Substitutions in a minibinder directed at a GNAT family acetyltransferase

The starting design is a 66-residue minibinder that lays its third strand alongside a strand of its target, a GNAT family acetyltransferase from Alphaproteobacteria. None of these binders has been made or assayed, and all structures and binding effects are computed predictions.

Target sequence: MIGTLATGRLTLRAPESADLDRLVALVGDYEVAKMLAVVPHPYRHEDGLAWLARVNAGTPDGETTWAVDDGSGLIGCVSLGKLQQAPSLGYWLGRPYWGKGYMSEAARAALAWFFDQYPAGKVVSQAMDENPASMNVLRKLGFQDDGTGTCSSLARGEARPSTKLRLHRDIFLQAGAA

Starting binder sequence: SLRIRLRINPKGVWSATLRKPDGLFAVFTSRDAEELLEFVRSVLSEEEYEEFLERYEEVREEWRRR

In silico complex, binder last:
């Protein structure tokens, strides 16, 4: 079972079966799903059950996934894959919770935890070029551009232009909250 | 034992990372030292908080000398 991370406003915790209804409702919003690579649309209850089973059993890739909880229940997720290789940071936040700085706050906590456990590690991520909010989150955290590519969107049924990014520990620590 | 990482960047933003013996990992950032201390007090025991204050005063004094 993964550990709990605390911030000023958020708890990052293991996903629970009680999260299912909120997960389905929030990630099932097309405006959320369309920016994610592997989230189908429409998002069915059975998709949520399968996801919960997968993250609670652990993944073959060593992925770590937190539910982001603002005190009202699940509002989004943060994940880091393949912790012993350069893990990929992934995240989403339900649409009602956008514009409050929650995604940056949650992602910062996950990254701080990762670099505490793996001080020599590095993290990668990818954001669609048309998703400036996600790009801004990553750049504020200290991610630096590391090439171009395409990112699939299962919900949209097509690949979209993207920017690849990487993060080193020293840059992350220098970036701070400002 | 409690592990504390506490920094203040050139813009005056505090960053605290705390790892408690019970496994809780806490992260906080703020320009306001009072907010930092309130957060830290909310997650630490009284003994742990006194240990944090010693670290805080060291970092604060180093910052003031710059």
């Amino acid at each position: 079972m993964i550990g709990t991370l605390a911030t000023g406003r958020l708890t990052l915790r293991a996903p629970e079966s009680a999260d299912l209804d909120r997960l389905v409702a929030l990630v099932g919003d097309y405006e959320v799903a369309k920016m994610l690579a592997v989230v189908p649309h429409p998002y069915r209850h059975e998709d949520g059950l399968a996801w919960l089973a997968r993250v609670n059993a652990g993944t073959p890739d060593g992925e770590t996934t937190w539910a982001v909880d603002d005190g009202s229940g699940l509002i989004g997720c943060v994940s880091l894959g393949k912790l012993q290789q350069a893990p990929s940071l992934g995240y989403w936040l339900g649409r009602p919770y956008w514009g409050k700085g929650y995604m940056s706050e949650a992602a910062r906590a996950a990254l701080a935890w990762f670099f505490d456990q793996y001080p020599a590690g590095k993290v990668v991520s990818q954001a669609m070029d048309e998703n400036p909010a996600s790009m801004n989150v990553l750049r504020k955290l200290g991610f630096q551009d590391d090439g171009t590519g395409t990112c699939s969107s299962l919900a949209r049924g097509e690949a979209r232009p993207s920017t690849k990014l990487r993060l080193h520990r020293d840059i992350f620590l220098q970036a701070g909250a400002a | 034992s409690l592990r504390i990482r506490l920094r203040i960047n050139p813009k005056g933003v505090w960053s605290a990372t705390l790892r408690k013996p019970d496994g809780l990992f806490a992260v906080f950032t703020s320009r306001d030292a009072e907010e930092l201390l309130e957060f830290v007090r909310s997650v630490l025991s009284e003994e742990e908080y006194e240990e944090f204050l010693e670290r805080y005063e060291e970092v604060r004094e180093e910052w003031r000398r710059r």

Binder Phe25 and Val27 form backbone hydrogen bonds with the target strand, at Thr4 and Ala6, while their side chains rest against the target helix bearing Ala109, Ala112, Trp113 and Asp116. Binder Arg3, Arg5 and Arg19 form salt bridges with that aspartate. Each variant is built on, and compared with, the best design so far, called the parent sequence.

(1) Judged against the parent sequence, histidine in place of Arg19 greatly diminishes predicted binding. The arginine pairs with target Asp116 from the binder's second strand, whereas the variant cannot be placed reliably on the target. Histidine is shorter and mostly uncharged, so it probably cannot sustain the salt bridge.

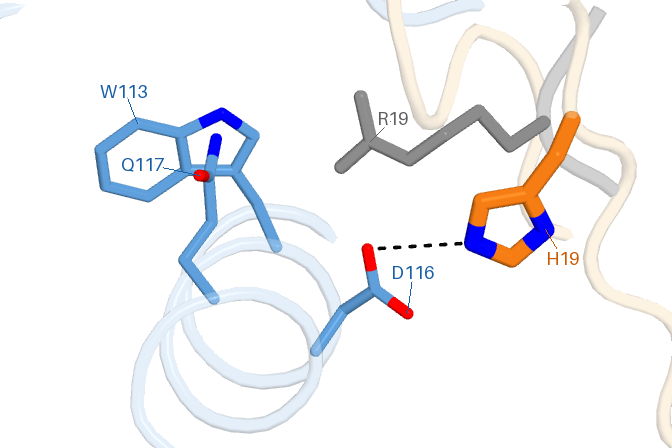
Histidine (orange) in place of binder Arg19 (gray), with target Trp113, Asp116 and Gln117 (blue). In every panel, a dashed line is a polar contact in that particular model; a bond that most other predictions lack is treated as absent in the text.

(2) According to the model, valine in place of Phe25 likely diminishes binding. Valine keeps the contact with target Leu5 and the backbone bond to Ala6, but loses the bond to Thr4 and the packing against Ala112, Trp113 and Asp116. It appears too short to reach from the target's strand to its helix.

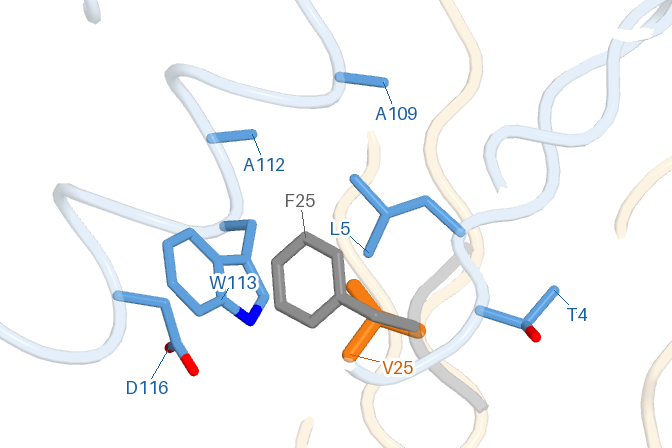
Valine in place of binder Phe25, with target Thr4, Leu5, Ala112, Trp113 and Asp116.

(3) Alanine in place of Arg7 leaves predicted affinity about as it is. The arginine only grazes target Leu173, and alanine makes no lasting contact, which suggests that this side chain contributes little here. The parent sequence is kept.

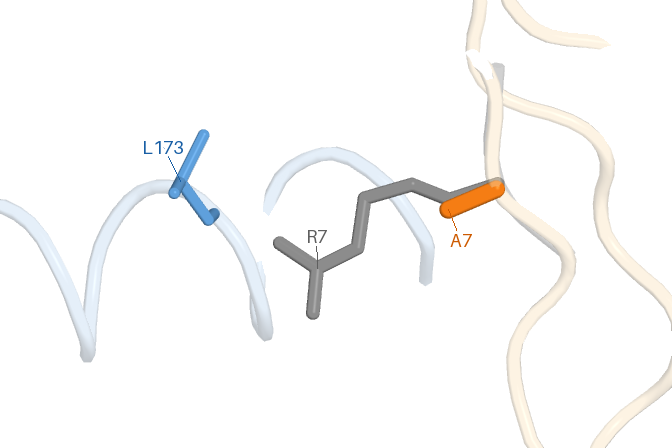
Alanine in place of binder Arg7, with target Leu173.

(4) The variant with leucine in place of Ser15 and threonine in place of Ser45 is predicted to be a better binder. Neither serine engages the target steadily. Leu15 brushes target Leu173, while Thr45, in a loop, still has no partner. A new hydrophobic contact may help, but the effects of the two substitutions cannot be separated. Both are carried forward.

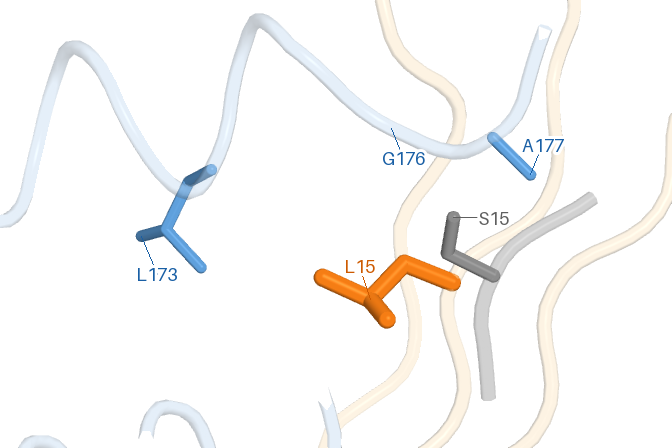
Leucine in place of binder Ser15, with target Leu173, Gly176 and Ala177.

(5) Relative to the new parent sequence, glutamate in place of Arg3 confers diminished binding in the model. A salt bridge with target Asp116 gives way to two negative charges lying close together. Attraction presumably becomes repulsion, and Arg3 is retained.

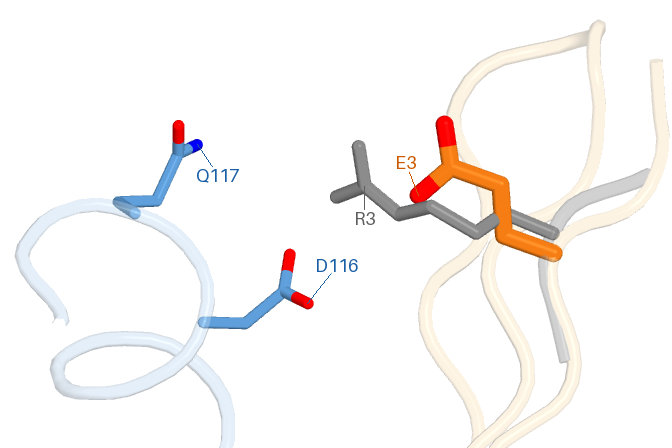
Glutamate in place of binder Arg3, with target Asp116 and Gln117.

(6) The model indicates that serine in place of Phe28 likely enhances binding. The ring lies against target Gly8, and serine gives up that contact. Elsewhere, binder Thr29 now meets target Arg108, and binder Arg5 is no longer near the like charge of target Arg169. Removing the bulky ring may let the binder settle more favorably. Ser28 joins the parent sequence.

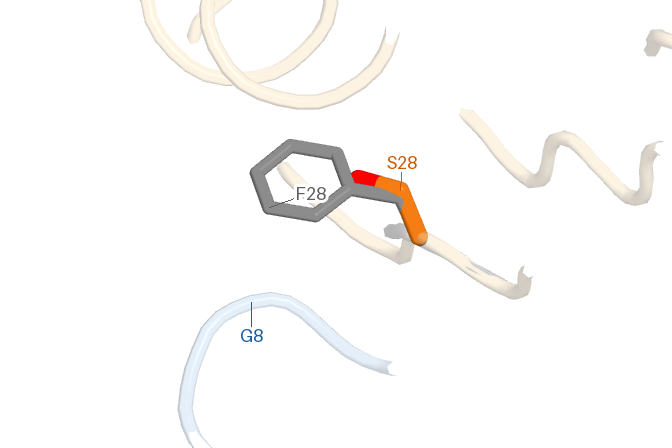
Serine in place of binder Phe28, with target Gly8.

(7) Tyrosine in place of Phe25 sharply weakens predicted affinity. Tyrosine preserves the backbone pairing and adds a hydrogen bond to target Asp116, but no longer touches Ala112. Binder Arg19 also loses a hydrogen bond that it makes to target Gln117 in the parent sequence. The hydroxyl may shift the ring from its hydrophobic seat, at a cost the new bond does not repay.

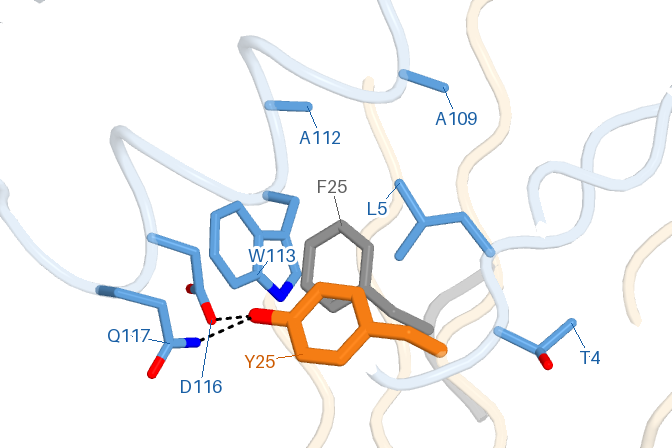
Tyrosine in place of binder Phe25, with target Leu5, Ala112, Trp113, Asp116 and Gln117.

(8) With phenylalanine in place of Ala26, the design is expected to be a much worse binder. A glancing contact with target Ala6 becomes fuller packing, and binder Arg7 comes near the positive charge of target Arg169. A large ring between Phe25 and Val27 may disturb the fit of the paired strands, although the contacts do not clearly account for so large a loss.

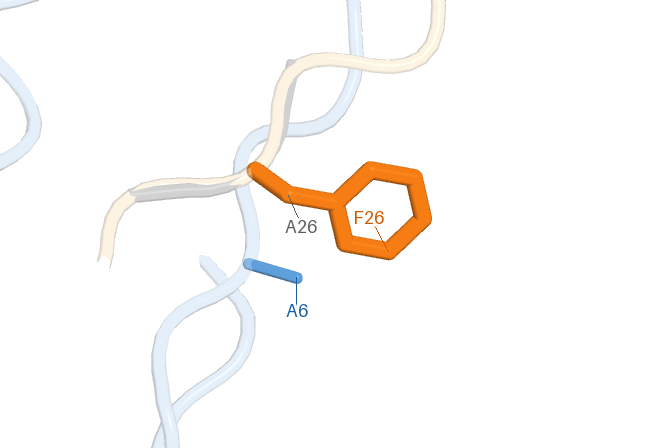
Phenylalanine in place of binder Ala26, with target Ala6.

(9) Compared with the parent sequence, asparagine in place of Lys11 confers essentially no change in predicted binding. Neither residue holds on to the target from this loop position. Binder Arg7 approaches target Arg169 and binder Arg19 loses its bond to target Gln117, so these shifts alone seem insufficient to explain the two preceding results. Lys11 stays.

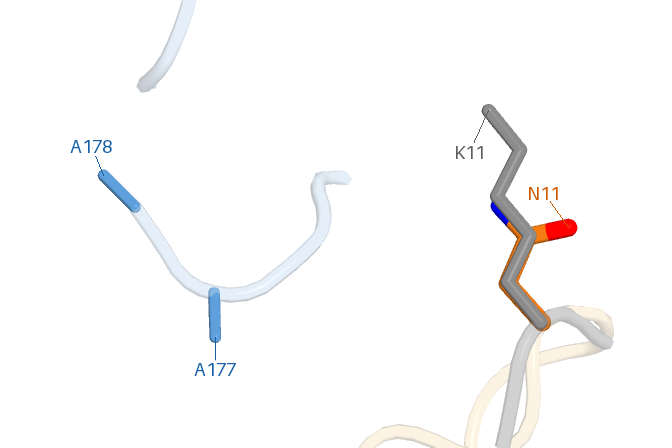
Asparagine in place of binder Lys11, with target Ala177 and Ala178.

(10) By the model's estimate, leucine in place of Arg31 likely diminishes binding. This loop position has no stable target contact before or after the substitution, so the contacts leave the loss unexplained.

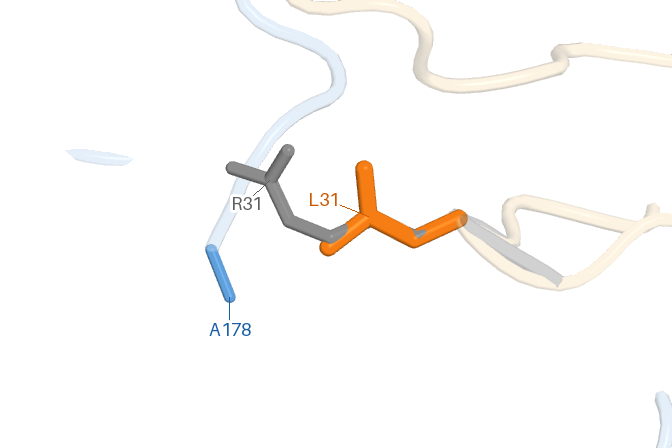
Leucine in place of binder Arg31, with target Ala178.

(11) Isoleucine in place of Leu15 greatly weakens computed affinity. Both isomers touch target Leu173 only lightly. However, binder Asn9 loses a hydrogen bond to the backbone of target Gln174, and binder Arg5 again lies near target Arg169. Isoleucine branches closer to the backbone, which may alter how the binder's sheet meets the end of the target chain.

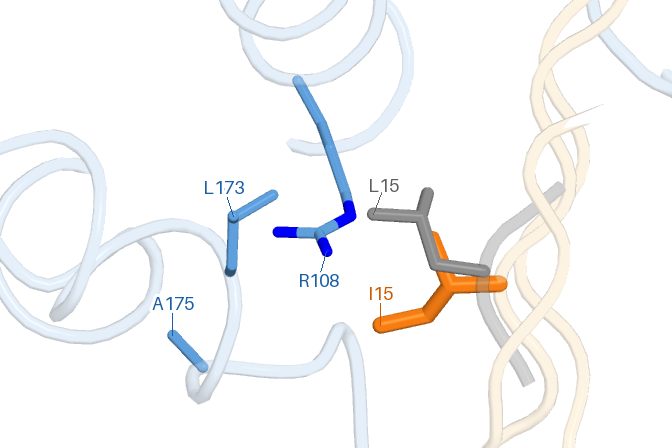
Isoleucine in place of binder Leu15, with target Arg108, Leu173 and Ala175.

(12) Alanine in place of Val13, together with tyrosine in place of Phe25, is predicted to give a much worse binder. Alanine maintains the valine's contact with target Ala177, while tyrosine again trades packing against target Ala112 for a hydrogen bond to Asp116. Tyrosine alone produces a large predicted loss in variant 7 and could explain this one, leaving the effect of alanine unknown.

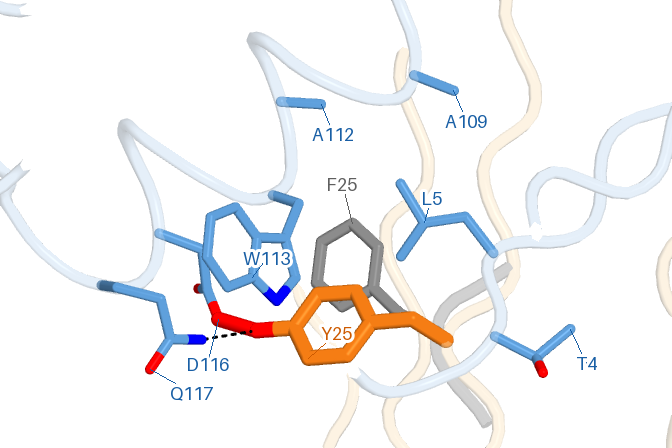
Tyrosine in place of binder Phe25, with target Thr4, Leu5, Ala112, Trp113 and Asp116.

(13) Judged against the parent sequence, histidine in place of Thr29 confers improved binding in the model. Histidine keeps the contact with target Arg108, reaches Ala177 and forms a hydrogen bond with the backbone of Ala175. Binder Leu15 now sits firmly against target Leu173, whose backbone gains a hydrogen bond from binder Asn9. A ring that can both pack and hydrogen-bond seems to secure the target's C-terminal segment. This apparently outweighs the approach of binder Arg7 to target Arg169 and the lost bond between binder Arg19 and target Gln117. His29 is carried forward.

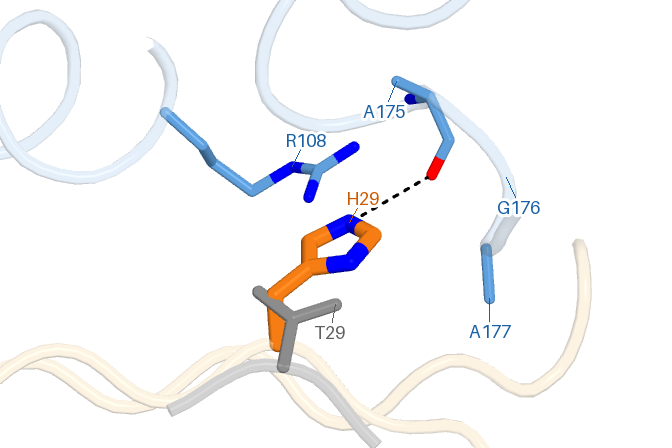
Histidine in place of binder Thr29, with target Arg108, Ala175, Gly176 and Ala177.

(14) The model suggests that leucine in place of Phe25 diminishes binding. Leucine retains the backbone pairing and the contacts with target Leu5 and Trp113, but loses those with Ala112 and Asp116. Hydrophobic character alone appears insufficient without the length and flat face of the phenyl ring.

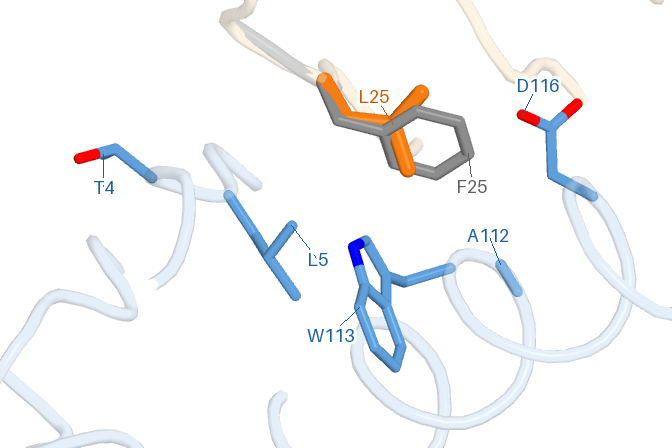
Leucine in place of binder Phe25, with target Thr4, Leu5, Ala112, Trp113 and Asp116.

(15) Glycine in place of Pro10 leaves modelled affinity roughly unchanged. The proline's faint contact with target Gln174 disappears, as does the close packing of binder Leu15 against target Leu173. The loop seems to tolerate a more flexible residue without benefiting from it, and Pro10 is kept.

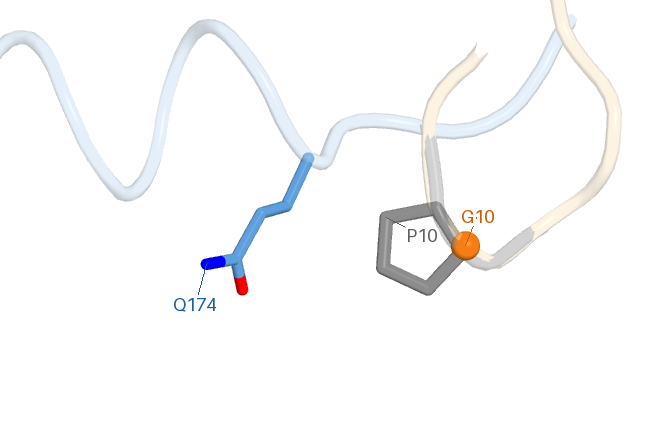
Glycine in place of binder Pro10, with target Gln174.

The best design overall is variant 13, which differs from the start by Leu15, Ser28, His29 and Thr45. It is predicted to bind far better than the starting design, and its interface is modelled with confidence.

Final binder sequence: SLRIRLRINPKGVWLATLRKPDGLFAVSHSRDAEELLEFVRSVLTEEEYEEFLERYEEVREEWRRR

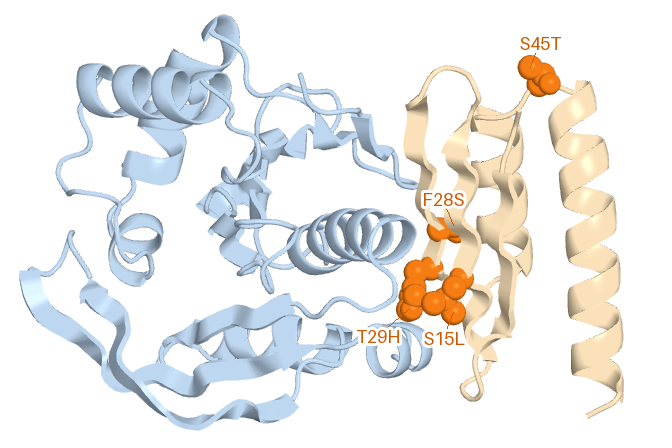
The final complex, with the target in pale blue, the binder in pale orange and the side chains that differ from the start as orange spheres.

The predictions favor a binder whose third strand pairs with target Thr4 and Ala6 through Phe25 and Val27. Phenylalanine suits position 25 better than valine, leucine or tyrosine, all of which lose contact with target Ala112. Target Asp116 calls for long, positively charged partners, supplied by binder Arg3, Arg5 and Arg19. The target's C-terminal segment is best met by histidine at binder position 29 and leucine at 15, supported by Asn9 and Val13, and small, polar serine is preferred to phenylalanine at 28. The predictions argue against an acidic residue at binder position 3, histidine at 19, isoleucine at 15, a bulky ring at 26 and leucine at 31.